The binder, an antibody Fv, covered a surface at the C-terminal end of an ArsC family protein from Pseudomonadota. There a helix and the short tail after it lay beside an acidic loop, presenting a mixture of carboxylates, aliphatic side chains and exposed backbone.

Target sequence: MFKLYGIKNCNTVKKSVDWLHSKKIDFEFMDVKKVSLDVVLLKQWVNDLPDGYSWETLVNRSGTTWRKLDDEQKKQADTQSGSFNLIIEKPSIMKRPVITKENHILTIGFNELIFSERLL

Starting Fv: VH: EVQLQQSGAELVKPGASVKLSCTASGFNIKHYVTHWVKQRPEQGLEWIGRINARLSITKYDPKFQGKATITADTSSNTAYLQLSSLTSEDTAVYYCARLLTLAYWGQGTTLTVSS VL: DIVLTQSQKFMSTSVGDRVSVTCKASQNIKTLLAWYQQKPGQSPKALIYSASTRQSGVPDRFTGSGSGTDFTLTISNVQSEDLAEYFCQQSYSILLTFGGGTKLEIK

This is the structural model for those sequences.
Amino acid sequence: MFKLYGIKNCNTVKKSVDWLHSKKIDFEFMDVKKVSLDVVLLKQWVNDLPDGYSWETLVNRSGTTWRKLDDEQKKQADTQSGSFNLIIEKPSIMKRPVITKENHILTIGFNELIFSERLL
Amino acid sequence: EVQLQQSGAELVKPGASVKLSCTASGFNIKHYVTHWVKQRPEQGLEWIGRINARLSITKYDPKFQGKATITADTSSNTAYLQLSSLTSEDTAVYYCARLLTLAYWGQGTTLTVSS
Amino acid sequence: DIVLTQSQKFMSTSVGDRVSVTCKASQNIKTLLAWYQQKPGQSPKALIYSASTRQSGVPDRFTGSGSGTDFTLTISNVQSEDLAEYFCQQSYSILLTFGGGTKLEIK
């Protein structure tokens, strides 16, 4: 069972959900504002990342939540442990959607070609 | 550097089976789908099928269903194409490939089926 | 079954010319089209993915364009080493298909 971590009413999440439905792929929606992310899960996520992703990929540095951080908070994102703490405290800073299977990341964000490569 | 190294040329008799290999270096096959493609001079490139090794999902072109079996061994970073009940129509060059984004092709394996 | 048609099987050109190889899809495939180069005696080599994105290491004289059903690979300032066959390939369907190829000859 795929899990899709995201926020309702987000354009990239909507595109991703529409794509999954169009391919008749089952998934569980994980609202990151309602479910608790923790360090154990985040460590498991980054343990076996697809090529082109790193732990840094999880933090959205171009969104509103990032722009509202002070300098000390932004400095937390310079390390993996600091980034995990930011994501746990402020889940909307995480890039979305994150699609996993068996607690391993398959995709971060929406890209139709990557989705076809990794979810089918 | 990314590389797909394929097994050597095969000469086999009709009715036999053969298993071709494709070993990746510079990337983990668990992160990418491995494709197999057949090429004959007059027939162009024909997609045989694919394996998603992480999901353990295979897909085949219907015309290769029953002819081809695609497997992978993630511990050796190797994908395989098995062809059964060989006929002269199976004489071709067979490629393994990583396609879609940042595509790479193996060097090809020549299979000759001759009585 | 998504059919890709490359209407020109053979094209002849000279060094320095600009040539265009076309590929027409039997249905809307958005931008999910790739281009490959196969030189004589070699395996295919990637040029373009997502209709217009050049793969790393590919000279910028190779450009891809198009969306929907009509796609073009353009080679500007053709070089002698561009002697090859060029194939398009769609990834809109999980069942991948290839165009029939276009052989480019250099005078």

All structures and all effects on binding were computed, and none was measured. Residues are numbered sequentially along each chain, not by an antibody scheme. Binder residues are marked VH or VL, and all others belong to the target.

In the starting model, CDR-H1 faced the target loop from D48 to D51, and CDR-H2 reached the terminal L119 and L120. CDR-H3 and CDR-L1 met the helix between E112 and E117. Each mutant was made from, and compared with, the incumbent, the best design up to that point.

## Mutant 1: VL L32H

Changing L to H at position 32 of VL made no appreciable difference to predicted binding, and the starting design remained the incumbent. This CDR-L1 leucine had rested against E112 and L113, whereas histidine met only E112. The contact with L113 thus appeared dispensable here.

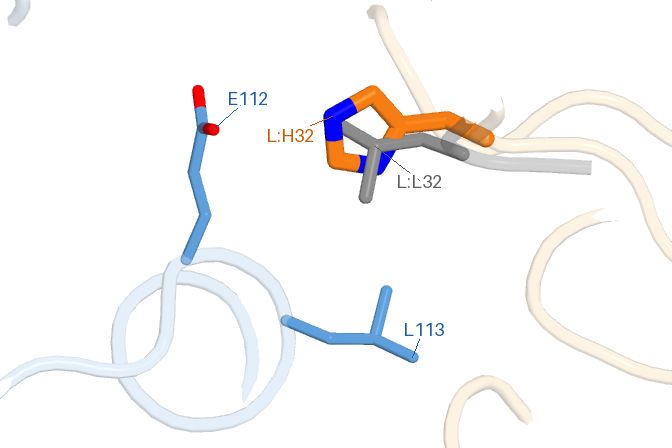
VL L32H is shown beside target E112 and L113, with the old side chain in gray, the new one in orange and target residues in blue. Throughout, dashed lines are the polar contacts of just the one model drawn; the text follows the consensus of the predictions, so the two can differ.

## Mutant 2: VL Y92D

The mutation of Y to D at position 92 of VL was predicted to stabilize the complex greatly, and this mutant became the incumbent. The CDR-L3 tyrosine had only grazed K23, while the aspartate hydrogen-bonded to it through its own backbone. In CDR-H3, VH T101 gained contact with I114 and VH L100 lost contact with L113.

The new carboxylate also lay near that of E112, normally a repulsive arrangement, so the contacts did not readily explain so large a gain. Removing a bulky, little-used ring may have let the Fv settle differently.

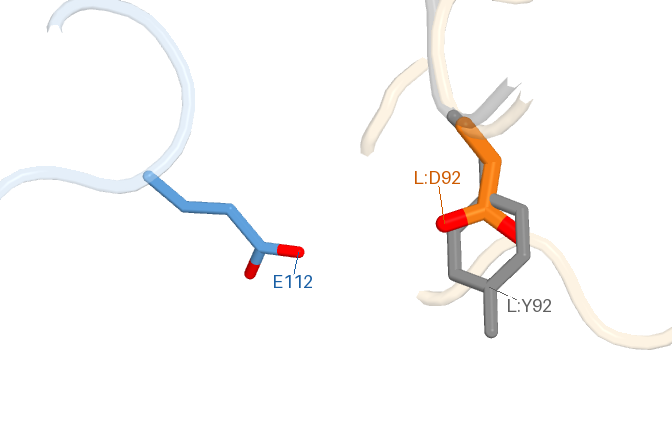
VL Y92D is shown with target E112.

## Mutant 3: VH H31I and Y32H

Two VH mutations, H to I at position 31 and Y to H at position 32, were together computed to be unfavorable and were discarded. Isoleucine kept the contact with P50 and added D48, but the backbone hydrogen bond from position 31 to R118 disappeared. The new histidine lay against P50 and D51 and bonded to the D51 backbone, without reaching E117 as tyrosine had.

Among other shifts, VH K30 lost its salt bridge to D48. CDR-H1 may have loosened its hold on the helix, although neither mutation could be blamed individually.

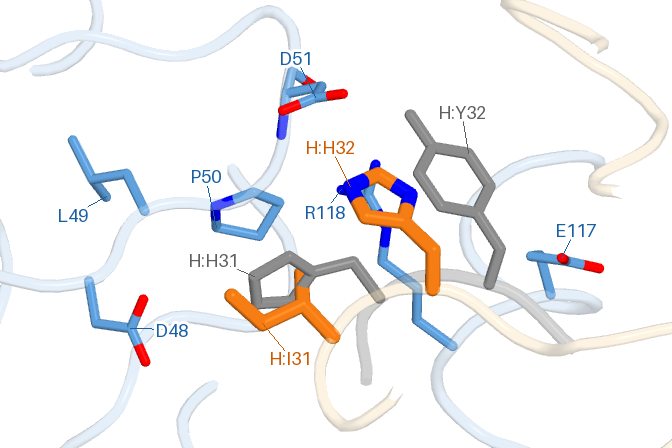
VH H31I and Y32H are shown with the target loop D48 to D51 and with E117 and R118.

## Mutant 4: VH Y32R and L55F

The modelled interaction became much weaker with Y to R at position 32 and L to F at position 55, both in VH, so the incumbent stood. Arginine formed a salt bridge with E117 but gave up D51. In CDR-H2, leucine had nestled against F2, K101 and L119, whereas phenylalanine touched K101 and E102.

The links from VH K30 to D48 and from VH H31 to R118 were again lost. Together with the missing hydrophobic contacts, these losses plausibly outweighed the new ion pair.

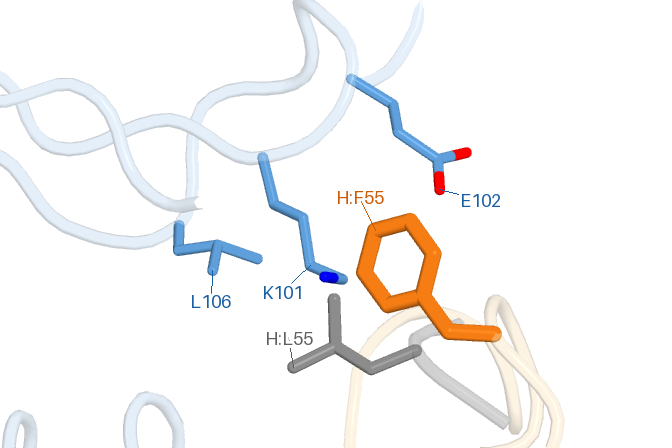
VH L55F is shown with target K101, E102 and L106, with the old binder superimposed on the new pose.

## Mutant 5: VH T101V

The predicted effect of T to V at position 101 of VH was neutral, and threonine was retained. Valine has nearly the same shape, with a methyl in place of the hydroxyl. It preserved the packing against L113 and I114 and lost the hydrogen bond to E117, which suggested that this bond contributed little on balance.

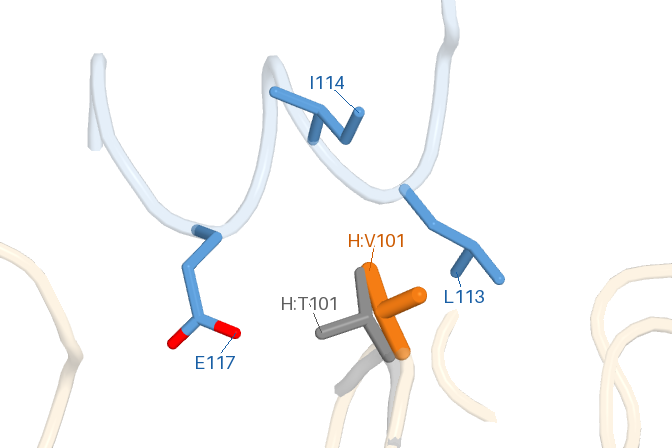
VH T101V is shown with target L113, I114 and E117.

## Mutant 6: VH V33A

A mutant carrying V to A at position 33 of VH outperformed the incumbent in silico and replaced it. Alanine gave up valine's packing against E117 but kept the backbone hydrogen bond to it. Nearby, VH R50 gained hydrogen bonds to the backbone of S116 and E117, and VH N52 to that of R118, while VH T101 lost its bond to E117.

The smaller side chain probably helped CDR-H2 approach the end of the helix. The same VH R50 bonds had appeared in mutants 3 and 4, however, so they did not guarantee a gain.

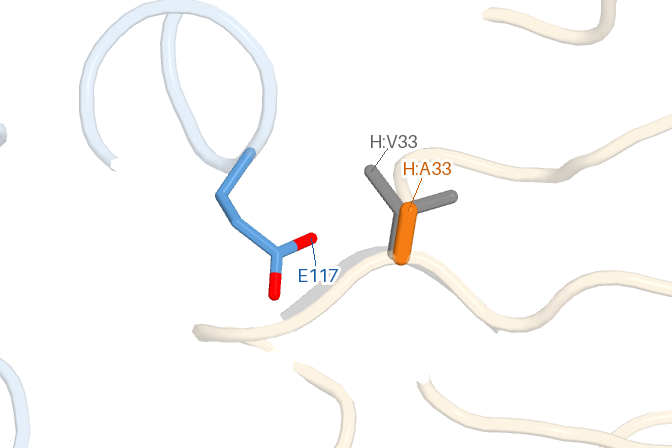
VH V33A is shown with target E117.

## Mutant 7: VH Y32K

Substituting Y to K at position 32 of VH was predicted to destabilize the complex, and tyrosine stayed. Lysine still lay against E117 but no longer touched D51, and the backbone of VH H31 lost its bond to R118. Although a positive charge might seem suited to two acidic neighbors, a ring that spanned them apparently mattered more.

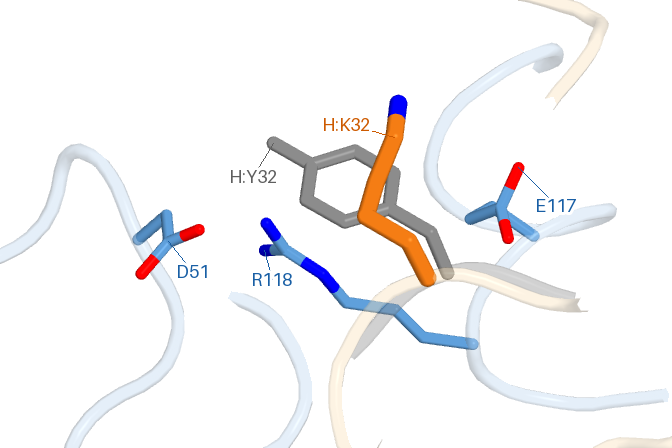
VH Y32K is shown with target D51, E117 and R118.

## Mutant 8: VH T101Y

With T to Y at position 101 of VH, the modelled interaction was essentially unchanged, and the mutation was not kept. In this incumbent, threonine packed only against L113. Tyrosine added I114 and bonded to E117 through its backbone, while the backbone of VH N28 bonded to D51. The site evidently had room for a ring, but the extra contacts brought no predicted advantage.

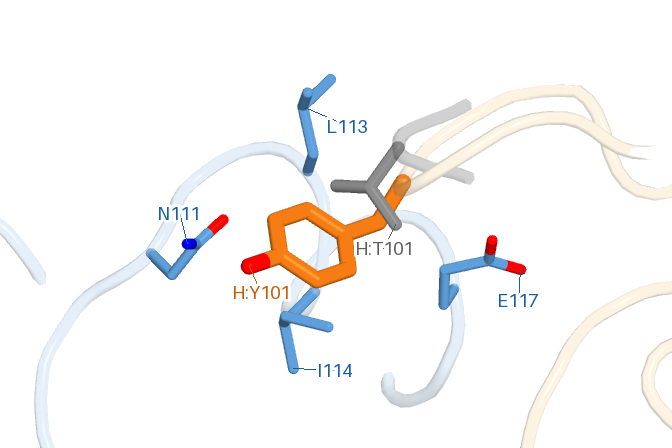
VH T101Y is shown with target N111, L113, I114 and E117.

## Mutant 9: VL Y49F

The framework mutation Y to F at position 49 of VL was computed to be neutral, leaving the incumbent in place. Either ring merely brushed L113, so the hydroxyl seemed to have little role. Elsewhere, a salt bridge between VH R54 and D48, seen in the starting model, reappeared.

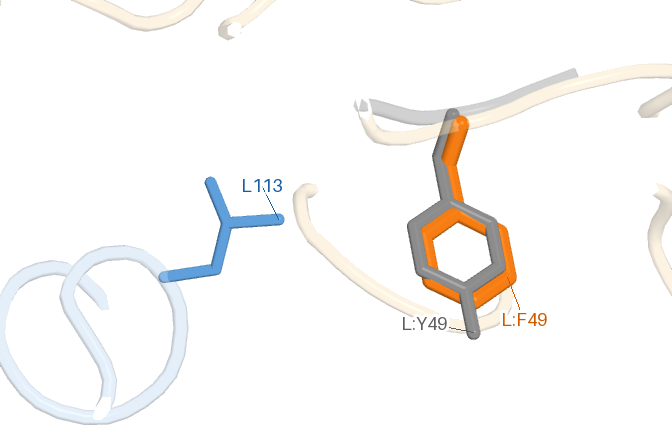
VL Y49F is shown with target L113.

## Mutant 10: VL L32F

The change of L to F at position 32 of VL had a negative predicted effect and was rejected. Phenylalanine contacted E112 and L113 as leucine had, and VH R54 again paired with D48. However, the backbone hydrogen bond from VL D92 to K23 was lost. The ring, larger than the histidine tolerated earlier, may have displaced the neighboring CDR-L3.

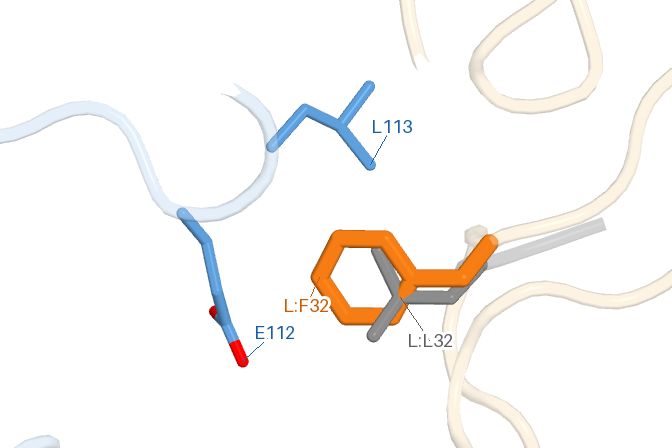
VL L32F is shown with target E112 and L113.

## Mutant 11: VL S50T

A mutant with S to T at position 50 of VL performed about as well as the incumbent in silico and was set aside. Both CDR-L2 residues made only glancing contact with L113, so the added methyl presumably found little to bury. The VH R54 salt bridge to D48 returned here too, without evident benefit.

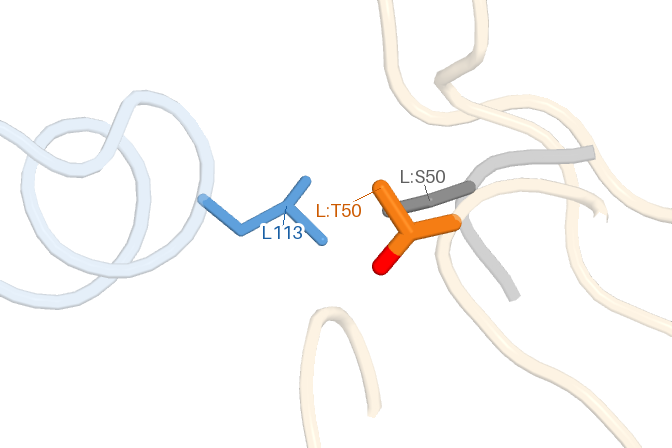
VL S50T is shown with target L113.

## Mutant 12: VH L99N and VL L32I

Combining L to N at position 99 of VH with L to I at position 32 of VL was computed to be strongly unfavorable, and neither was adopted. VH L99 had made no consistent target contact, and asparagine scarcely reached E117. The VL isoleucine lost L113 and only skimmed E112.

VH R50 also lost its bonds to the S116 and E117 backbone, and VH L100 exchanged its packing against E117 for a backbone hydrogen bond. VH L99 may have supported CDR-H3 from within, or the β-branched isoleucine may have fitted poorly. The double mutant could not distinguish these possibilities.

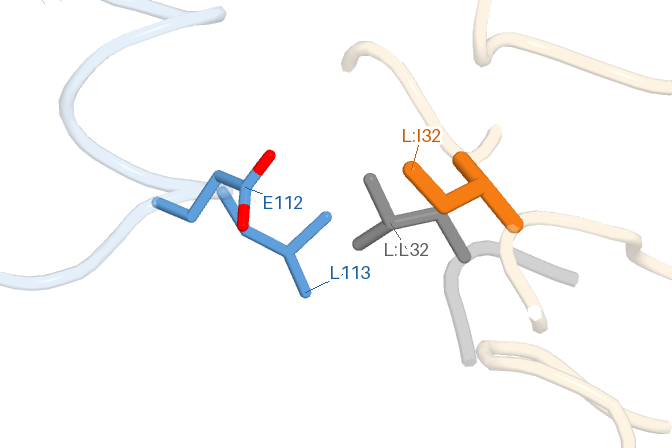
VL L32I is shown with target E112 and L113.

## Mutant 13: VH N52L and VL L32N

Together, N to L at position 52 of VH and L to N at position 32 of VL were predicted to destabilize the complex severely, and the incumbent was kept. The mutant could not be placed reliably on the target, so its contacts were unknown.

VH N52 had touched L120 and hydrogen-bonded to the backbone of R118 and L120, bonds that a leucine side chain cannot make. VL L32 had offered E112 and L113 a nonpolar surface that asparagine largely lacks. Either loss could have contributed.

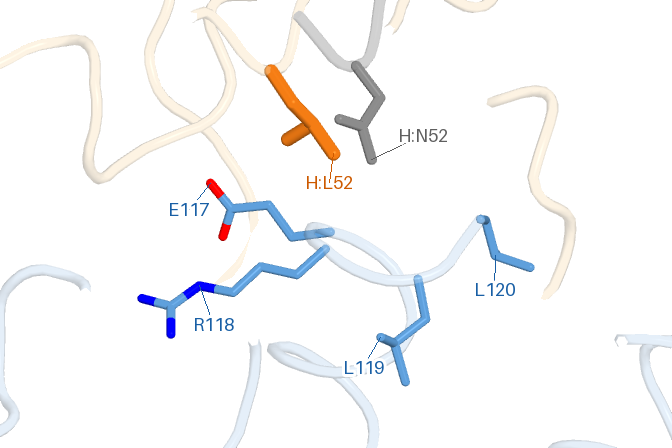
VH N52L is shown with target E117, R118, L119 and L120.

## Mutant 14: VH H31D and I57K

The VH pair H to D at position 31 and I to K at position 57 made the modelled interaction stronger, giving a new incumbent. Aspartate preserved the contact with P50 and the backbone bond to R118, and it also touched D51 and bonded to that residue's backbone. Lysine lay against L120 as isoleucine had, presumably through its methylene groups.

VH Y32 gained a hydrogen bond to D51 and VH R54 paired with D48, while VH L55 lost K101. A closer fit to the acidic loop may have offset the added negative charge, but the two mutations were not tested separately.

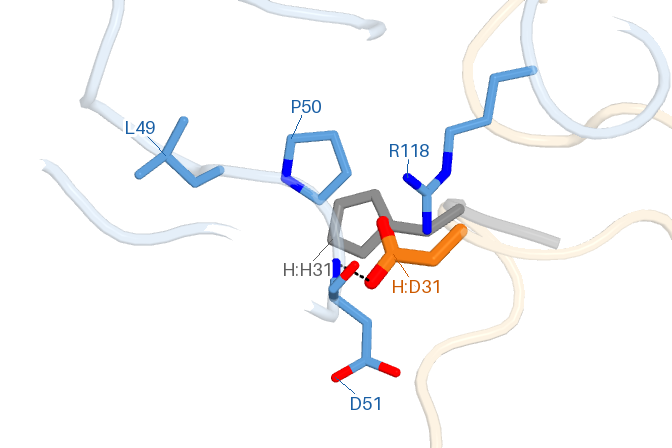
VH H31D is shown with target L49, P50, D51 and R118.

## Mutant 15: VH Y32F

The mutant with Y to F at position 32 of VH underperformed in silico and was not carried forward. Phenylalanine still spanned D51 and E117 but could not hydrogen-bond to D51, whose carboxylate now lay close to that of VH D31. The tyrosine hydroxyl may therefore have both bound D51 and held it away from a like charge.

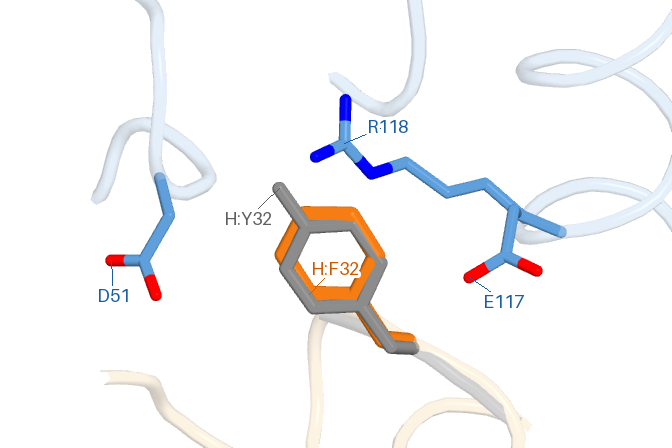
VH Y32F is shown with target D51, E117 and R118.

## The final design and the target's preferences

Mutant 14 was the best design overall and was predicted to bind far better than the starting Fv, with a confidently modelled interface. It carried VL Y92D together with VH H31D, V33A and I57K.

Final Fv: VH: EVQLQQSGAELVKPGASVKLSCTASGFNIKDYATHWVKQRPEQGLEWIGRINARLSKTKYDPKFQGKATITADTSSNTAYLQLSSLTSEDTAVYYCARLLTLAYWGQGTTLTVSS VL: DIVLTQSQKFMSTSVGDRVSVTCKASQNIKTLLAWYQQKPGQSPKALIYSASTRQSGVPDRFTGSGSGTDFTLTISNVQSEDLAEYFCQQSDSILLTFGGGTKLEIK

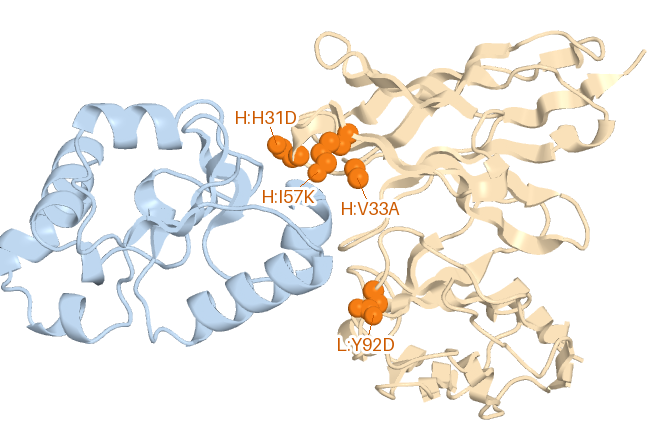
The whole final complex is shown with the target in pale blue, the binder in pale orange and the side chains that differ from the start as orange spheres.

The predictions favored a binder that hydrogen-bonded to the target backbone from S116 to L120 through VH R50 and N52, with a small alanine at VH 33. At the acidic loop they favored tyrosine at VH 32, its ring spanning D51 and E117 and its hydroxyl bound to D51. VH D31 and K57 were favored as a pair, and the basic VH K30 and R54 met D48.

Aliphatic side chains surrounded this polar network: VH L55 against F2 and L119, VL I94 against L120, and VH L100 and VL L32 along the helix, where VL K30 paired with E112. Aspartate was strongly preferred to tyrosine at VL 92, whereas VH 101, VL 49 and VL 50 tolerated the substitutions tried.

The predictions argued against replacing VH Y32, even with a complementary charge, and against phenylalanine at VL 32. Leucine at VH 52, phenylalanine at VH 55, asparagine at VH 99, isoleucine at VH 31, and isoleucine or asparagine at VL 32 were also suspect, though only from double mutants. On this surface, predicted binding seemed to depend more on fit and well-placed hydrogen bonds than on added bulk or opposite charge.